# Weighing replacements in a nanobody against a winged helix-turn helix protein

The target, a winged helix-turn helix domain-containing protein from Cyanophyceae: MAGVYKIEISESEAKLKELLRKEKTGSGKERIQVLYLLKTKKAKTVTEAAEMLGRNRVTVQDWLGKYRQGGLEKLLSKKVSTGRPRKVPQWAEKALEKR

The starting nanobody, numbered sequentially along its chain: QVQLVESGGGVVQPGRSLRLSCAASGFTFSLYMMGWYRQAPGKQRELVASIGPMPGLTNYADSVKGRFTISRDNSKNTMYLQMNSLKPEDTAVYYCAKVRKRDTGEATYWGQGTQVTVSS

In silico complex, binder last:
């Protein structure tokens, strides 16, 4: 049971409420709402937050993964499902240097 | 024990309005996604409208957009569906539900339903 939830949310409760008011998309509102529910402890687990939003737990886990990677910017990026995968070879640029 | 009780159904002529209510108990209503579903004779139950725990998180089926408005009053543990400009196609049993997966329309708990009949 210990460690079931351990993501650190750097934004304050007040900041998250402001972001919720400003966000115009349903998808963005949901993602910010997950942070709000966890920050305020209204949801104590990722599973509970998912149930509150009517979402699968894996979907919410994916959102929190993005938040860990790059904060709100990464979480809220507008990347369509058919977003541009790397179709242009990156060999000459950076691809071979990355692991 | 979770309970969902619908009311407000009836028989009306096309073009008129009805307001459905759903009284909820047995869970922390204010924290959960709720929805109205309907089942017309011979058809599968469909999600008509959903409303999240926060303002502005609402969705509507295309067939009811602009005519139906979902709302909630968390202080009264009650959800509403305002149905304007009713059409014969809106005839169905309407169900209040606690939504589990809104993409698939799956719900965890259902009310008993209230009949709405729109006939000329």
């Amino acid at each position: 049971m210990a460690g079931v939830y351990k993501i650190e949310i750097s934004e304050s409760e007040a900041k998250l409420k402001e972001l919720l008011r400003k966000e115009k998309t349903g998808s963005g509102k949901e993602r910010i709402q997950v942070l709000y529910l966890l920050k305020t402890k209204k949801a104590k687990t990722v599973t509970e937050a998912a149930e509150m939003l009517g979402r699968n737990r894996v979907t919410v886990q994916d959102w929190l993964g993005k938040y860990r990677q790059g904060g709100l910017e990464k979480l809220l990026s507008k990347k369509v499902s058919t977003g541009r995968p790397r179709k242009v070879p990156q060999w000459a640029e950076k691809a071979l240097e990355k692991r | 024990q979770v309970q969902l009780v619908e009311s407000g159904g009836g028989v009306v002529q096309p073009g008129r309005s009805l307001r459905l209510s759903c009284a909820a108990s047995g869970f922390t209503f204010s924290l959960y996604m709720m929805g109205w579903y309907r089942q017309a004779p011979g058809k599968q139950r469909e999600l008509v409208a959903s409303i999240g725990p926060m303002p502005g998180l609402t969705n509507y089926a295309d067939s009811v957009k602009g005519r139906f408005t979902i709302s909630r009053d968390n202080s009264k543990n009650t959800m509403y569906l305002q149905m304007n400009s009713l059409k014969p196609e809106d005839t169905a049993v309407y169900y209040c539900a606690k939504v589990r997966k809104r993409d698939t329309g799956e719900a965890t708990y259902w009310g008993q339903g209230t009949q709405v009949t729109v006939s000329s």

Every structure and binding effect described here is computed rather than measured.

## Step 1: Leu57→Phe

Does Leu57→Phe, in the binder's CDR2 loop, help or hurt?

Result: It is predicted to hurt. Leu57 rests against the target's Glu30, whereas the variant cannot be placed reliably on the target. The rigid ring may fit less well than leucine, and the starting nanobody remains the working design.

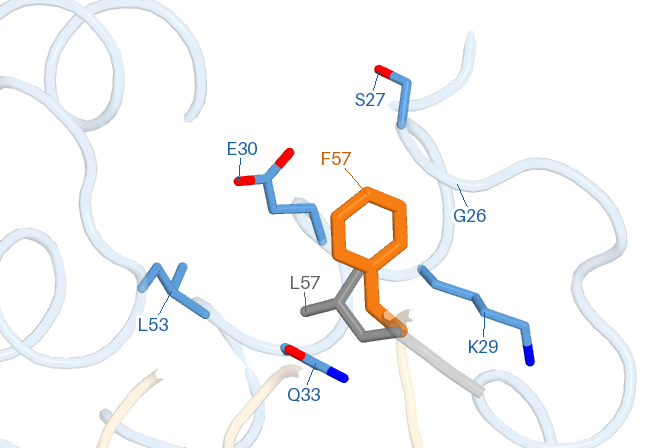
Leu57→Phe, with the old side chain gray, the new one orange, and target residues including Gly26, Lys29 and Glu30 blue. In every panel, a dashed line is a polar contact in that particular model; the discussion ignores those that don't recur across predictions.

## Step 2: Leu31→Ile

Is the Leu31→Ile variant, altered in CDR1, a stronger or weaker binder than the working design?

Result: Weaker, by prediction. Leu31 lies against the target's Lys42 and Met52. Isoleucine is similarly hydrophobic but branches nearer the backbone, so shape may matter here, though there is no dependable model of its contacts.

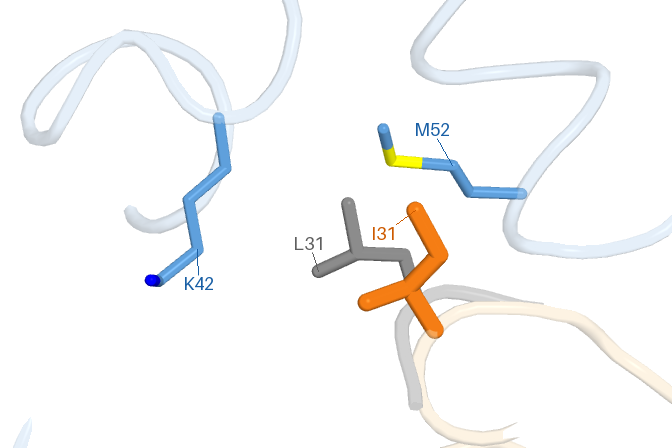
Leu31→Ile beside the target's Lys42 and Met52.

## Step 3: Lys101→Ala

We need a binder at least as good as the working design. Does Lys101→Ala, in CDR3, clear that bar?

Result: Yes, it is predicted to match it. Lys101 only grazes the target's Gly54 and Asn56, and alanine still brushes Gly54. The long, charged side chain apparently adds little, but a tie leaves the working design unchanged.

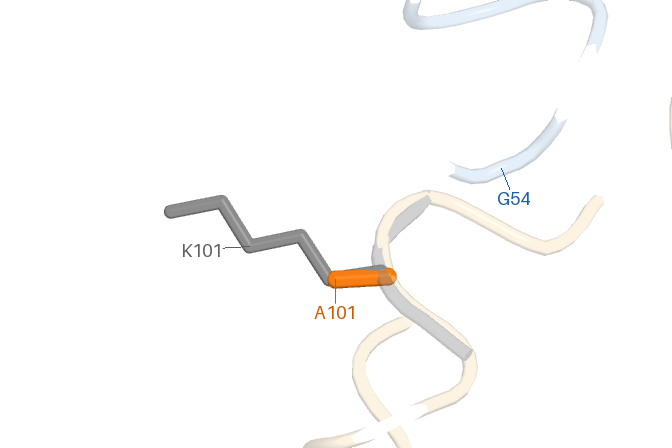
Lys101→Ala near the target's Gly54, with the old binder laid onto the new pose.

## Step 4: Tyr32→Val

Suppose Tyr32→Val is introduced into CDR1. What happens to binding?

Result: It is expected to weaken. Tyr32 presses against the target's Glu51 and Met52. Valine probably cannot cover the same surface as the broad ring, although the variant's placement is too uncertain to show this.

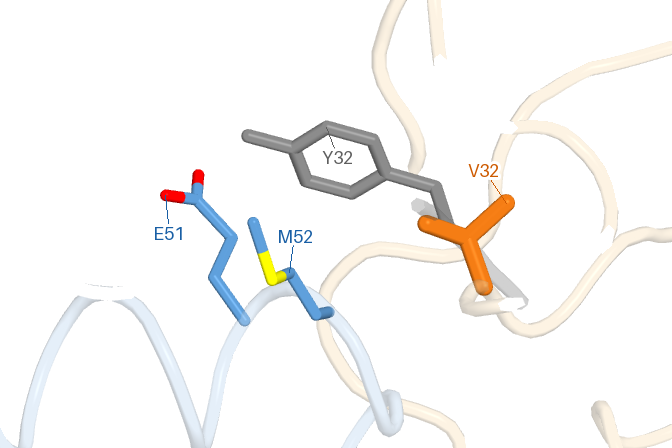
Tyr32→Val beside the target's Glu51 and Met52.

## Step 5: Met33→His/Asp103→Gln

Would Met33→His/Asp103→Gln, spanning CDR1 and CDR3, bind better or worse than the working design?

Result: Worse, as computed. Met33 shares a backbone hydrogen bond with the target's Met52 and leans on its Leu53, while Asp103 forms a salt bridge with the target's Arg55. Histidine is more polar than methionine, and glutamine lacks the bridge's negative charge. The variant has no reliable pose, and either replacement or both could be responsible.

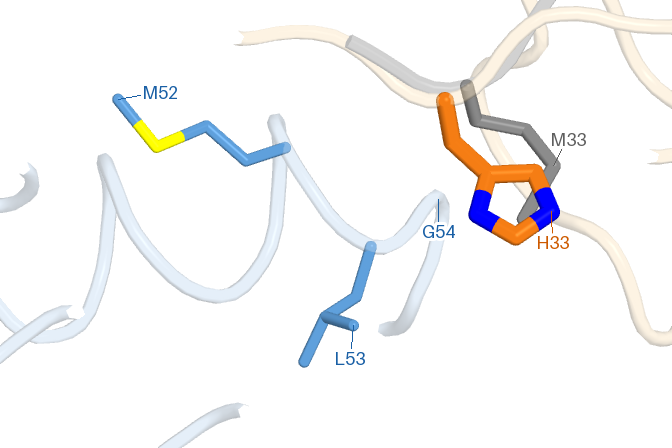
Met33→His beside the target's Met52, Leu53 and Gly54.

## Step 6: Tyr32→Arg

Will the target be bound less tightly after Tyr32→Arg in CDR1?

Result: Yes, looser binding is predicted. Arginine could in principle pair with the target's Glu51, but no convincing complex emerges. With valine also falling short, tyrosine's flat ring seems to suit the target's Glu51 and Met52 better than a small branch or a positive charge.

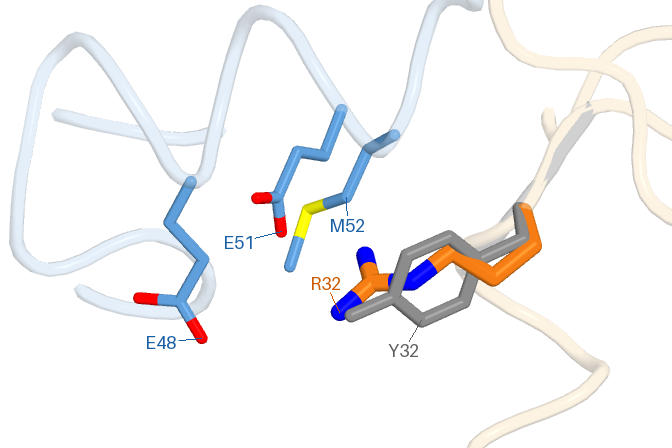
Tyr32→Arg laid onto the earlier design's pose, near the target's Glu48, Glu51 and Met52.

## Step 7: Leu57→Ser

Back in CDR2, does Leu57→Ser help or hurt?

Result: The prediction is that it hurts. Small, polar serine probably gives up leucine's packing against the target's Glu30, though this variant's position is also unresolved. Leucine now outranks both a larger and a smaller residue.

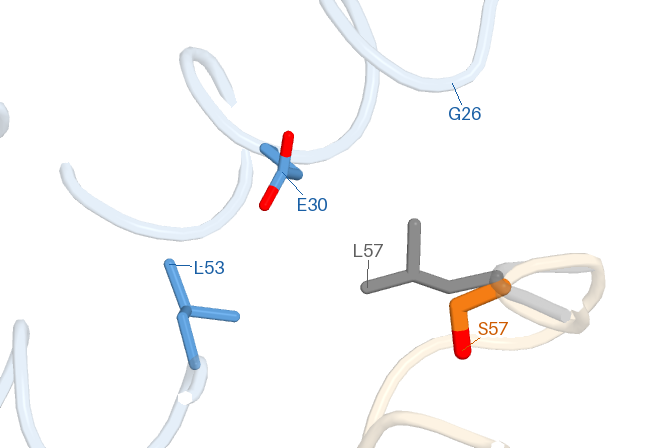
Leu57→Ser laid onto the earlier design's pose, near the target's Gly26, Glu30 and Leu53.

## Step 8: Arg100→Gly/Lys101→Asn

Does Arg100→Gly/Lys101→Asn, in CDR3, make a stronger or weaker binder?

Result: A stronger one, by prediction. Before and after, position 100 only skims the target's Gly54 and Arg55, and position 101 its Gly54 and Asn56. Elsewhere, the binder's Pro55 gains a backbone hydrogen bond to the target's Lys29.

Shedding positive charge near Arg55 may ease repulsion, or the loop may settle differently. Neither replacement can be credited alone, and both enter the working design.

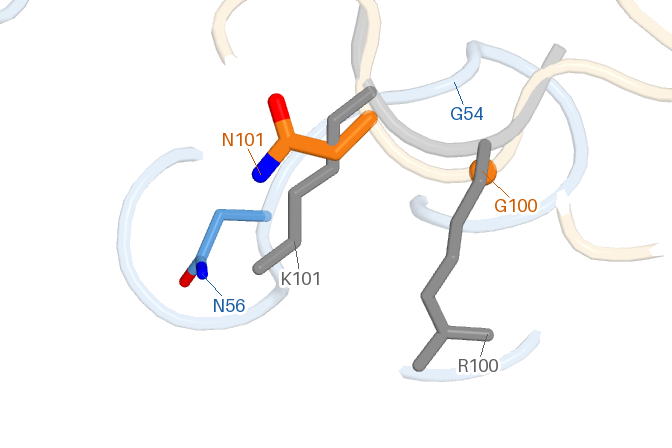
Arg100→Gly/Lys101→Asn near the target's Gly54 and Asn56.

## Step 9: Met54→Leu

Is the Met54→Leu variant, altered in CDR2, at least as good as the new working design?

Result: Yes, the two are computed to be about level. Met54 meets the target's Leu20 and Gln33, while leucine meets Lys29 and Gln33. The binder's Thr108 gains a hydrogen bond to the target's Glu51, but Pro55 loses its bond to Lys29, and Leu57 comes away from the target's Gly26. These changes may cancel, and methionine stays.

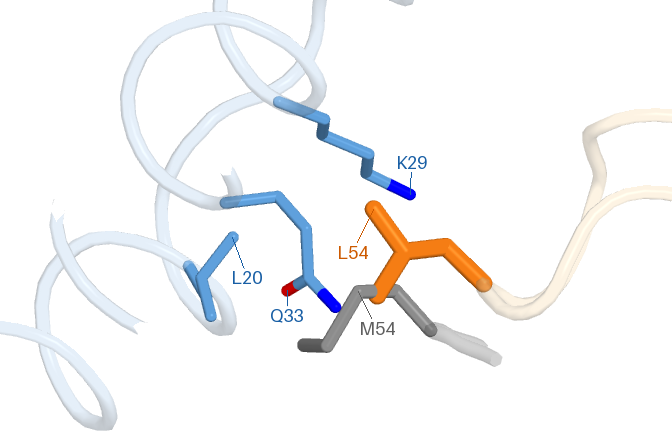
Met54→Leu among the target's Leu20, Lys29 and Gln33.

## Step 10: Gly100→Leu

Suppose CDR3 receives Gly100→Leu. What becomes of binding?

Result: It is predicted to weaken. Both residues make only glancing contact with the target's Gly54 and Arg55, so the contacts do not explain the loss. Glycine stays.

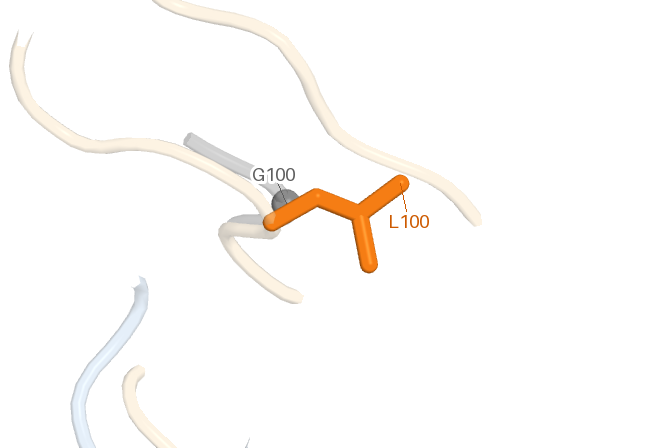
Gly100→Leu, with the old binder laid onto the new pose and no target residue close enough to draw.

## Step 11: Pro55→Val

Would the binder hold the target better or worse with Pro55→Val in CDR2?

Result: Better, as modelled. Proline's backbone hydrogen bond to the target's Lys29 gives way to valine packing against the target's Leu20. The binder's Pro53 gains a backbone hydrogen bond to the target's Gln33, and Met54 shifts from that glutamine to the target's Tyr36.

Valine offers a hydrophobic partner for Leu20, and removing proline's ring may let the loop reseat. Val55 joins the working design.

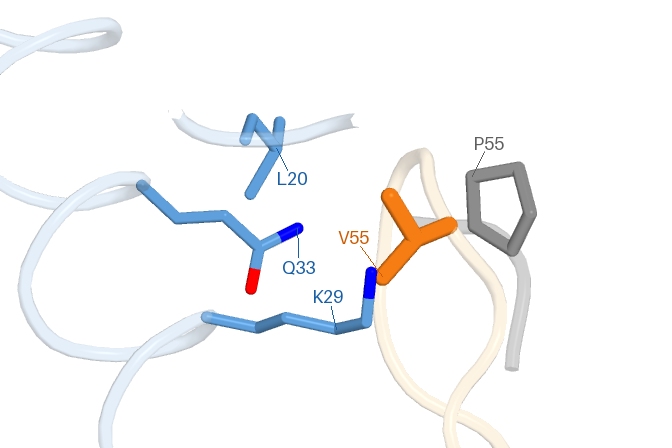
Pro55→Val beside the target's Leu20, Lys29 and Gln33.

## Step 12: Leu57→Phe

With Val55 in place, will the target be bound less tightly after Leu57→Phe?

Result: Yes, less tightly, by prediction. Leu57 now nestles against the target's Gly26 and Lys29, whereas phenylalanine contacts Lys29 and Glu30. Glycine leaves a shallow hollow on a helix, which leucine may fill more neatly than a ring.

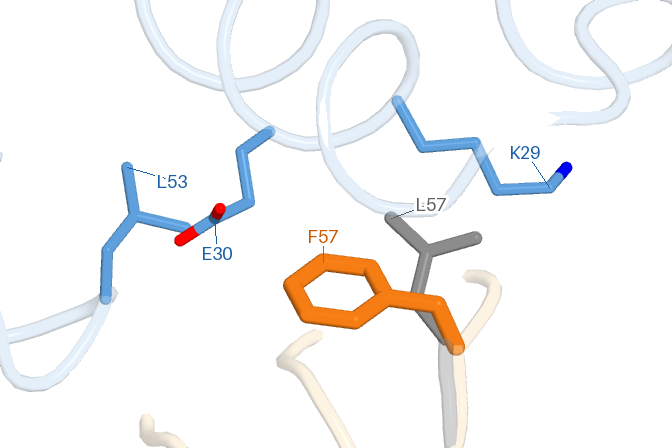
Leu57→Phe near the target's Lys29, Glu30 and Leu53, with the old binder laid onto the new pose.

## Step 13: Gly100→Asn

Does Gly100→Asn, in CDR3, help or hurt?

Result: Neither, as computed. Asparagine, like glycine, scarcely reaches the target's Gly54 and Arg55. Glycine's special flexibility therefore seems unnecessary here, though the working design keeps it.

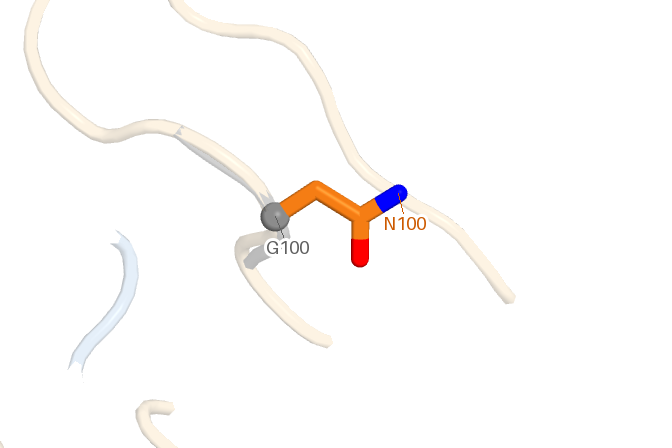
Gly100→Asn, with no target residue near enough to be shown.

## Step 14: Met54→Leu

Now that its neighbor is valine, does Met54→Leu give a stronger or weaker binder?

Result: A stronger one is predicted. Met54 lies against the target's Tyr36 and Leu37, and leucine keeps both while adding Gln33. The backbone hydrogen bond to Gln33 passes from the binder's Pro53 to Val55.

The same replacement is neutral in step 9, which suggests that Val55 positions the loop so that branched leucine fits this helix. Leu54 is carried forward.

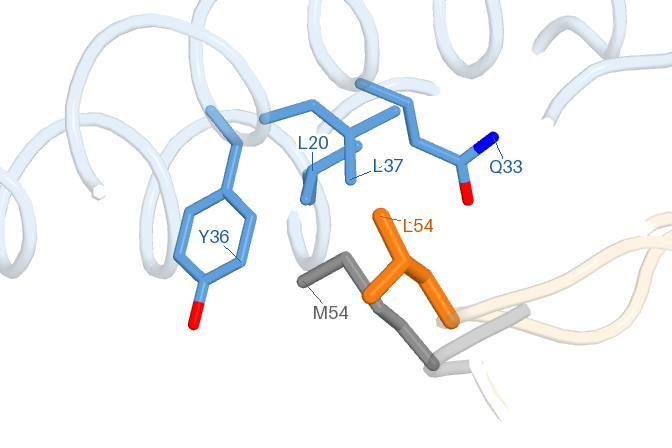
Met54→Leu among the target's Leu20, Gln33, Tyr36 and Leu37.

## Step 15: Leu54→Phe

We again need to equal the working design or beat it. Does Leu54→Phe manage that?

Result: No, it is predicted to fall far short. Phenylalanine reaches the same target residues, Gln33, Tyr36 and Leu37. However, the binder's Pro53 loses its packing against the target's Met52, and Val55 its bond to Gln33. The bulkier ring probably pushes its neighbors out of place.

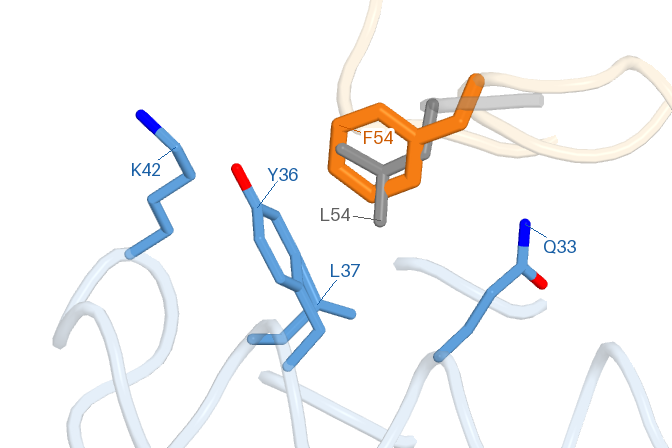
Leu54→Phe among the target's Gln33, Tyr36, Leu37 and Lys42.

## Step 16: Pro53→Ser

Suppose Pro53→Ser is made in CDR2. How does binding respond?

Result: It is expected to weaken. Proline sits against the target's Met52 and Leu53. Serine instead hydrogen-bonds to the target's Gln33, while the binder's Val55 loses its own bond to that residue. Swapping one hydrogen bond for another apparently does not repay the lost hydrophobic contact.

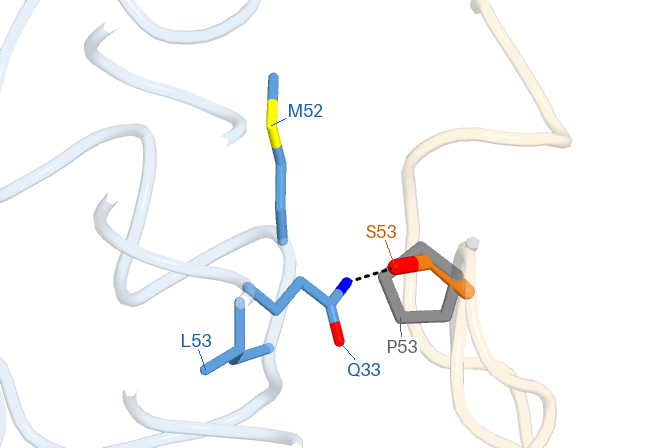
Pro53→Ser beside the target's Gln33, Met52 and Leu53.

## Step 17: Met33→Ala

Would the CDR1 variant Met33→Ala bind better or worse than the working design?

Result: Far worse, by prediction. Alanine keeps the backbone hydrogen bond with the target's Met52 but loses methionine's packing against Leu53 and Gly54. The binder's Leu54 also leaves the target's Leu37, and Val55 loses its hold on the target's Leu20 and Gln33.

New contacts, from the binder's Pro53 to Gln33 and its Arg102 to Gly54, do not compensate. Methionine's long side chain seems to support the seating of CDR2 as well.

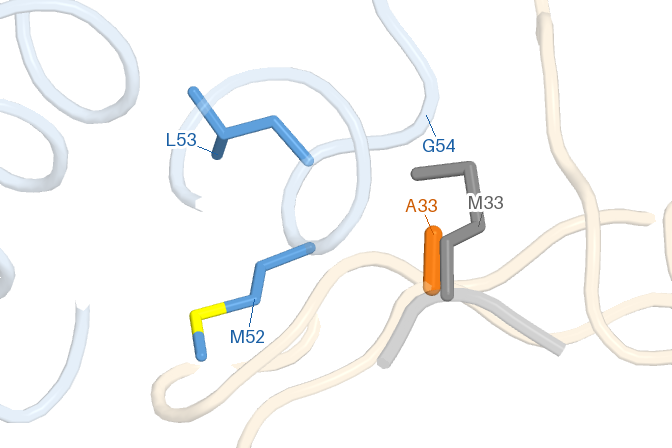
Met33→Ala beside the target's Met52, Leu53 and Gly54.

## Step 18: Gly100→Leu

With Leu54 and Val55 in the binder, will Gly100→Leu loosen its grip?

Result: No, the predicted grip is about equal. Leucine brushes the target's Gly54 and Arg55, as glycine does, and also grazes its Glu51. The contacts do not clearly explain why the penalty of step 10 disappears. Glycine is retained.

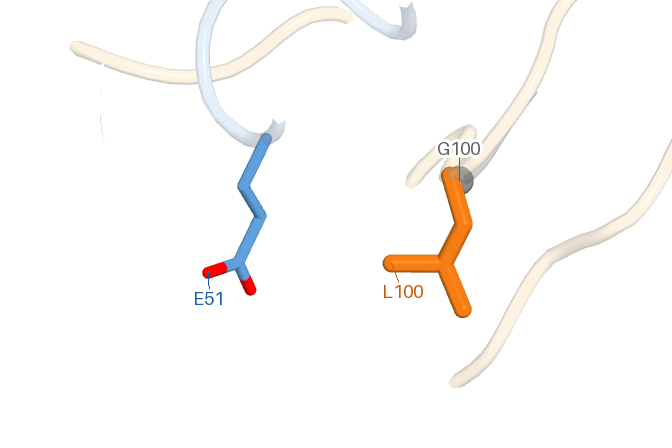
Gly100→Leu near the target's Glu51.

## What this target wants from a binder

The best design overall carries Met54→Leu/Pro55→Val/Arg100→Gly/Lys101→Asn. Its interface is modelled with confidence, and it is predicted to bind far better than the starting nanobody.

Its sequence: QVQLVESGGGVVQPGRSLRLSCAASGFTFSLYMMGWYRQAPGKQRELVASIGPLVGLTNYADSVKGRFTISRDNSKNTMYLQMNSLKPEDTAVYYCAKVGNRDTGEATYWGQGTQVTVSS

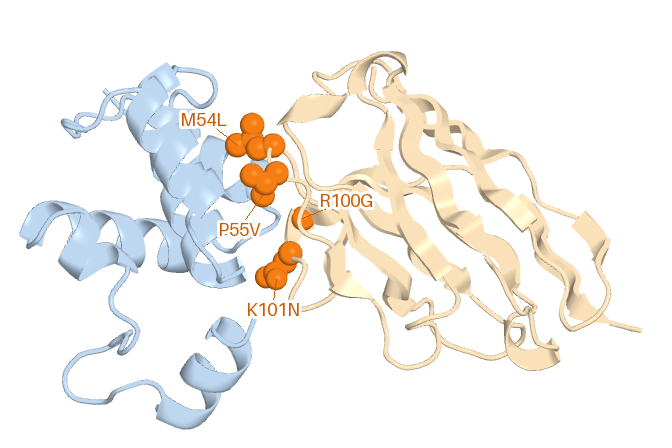
The final complex, with the target pale blue, the binder pale orange, and side chains that differ from the start as orange spheres.

The predictions favor closely fitted, largely hydrophobic side chains against the target's helices. In CDR1, Leu31 and aromatic Tyr32 gather around the target's Met52, while the long Met33 bonds to its backbone and covers the target's Leu53 and Gly54. In CDR2, they favor Pro53 against the target's Met52 and Leu53, Leu54 against its Gln33, Tyr36 and Leu37, Val55 against its Leu20, and Leu57 against its Gly26 and Lys29. Leucine's advantage at position 54 appears only alongside Val55.

In CDR3, Arg102 and Asp103 form modelled salt bridges with the target's Glu30 and Arg55, respectively, though neither is tested alone. Positions 100 and 101 lie at the fringe, where a small, uncharged pair is favored over the two positive residues.

The predictions argue against phenylalanine at binder positions 54 and 57, serine at 53 and 57, isoleucine at 31, and valine or arginine at 32. The largest computed losses come from enlarging Leu54 to phenylalanine and trimming Met33 to alanine.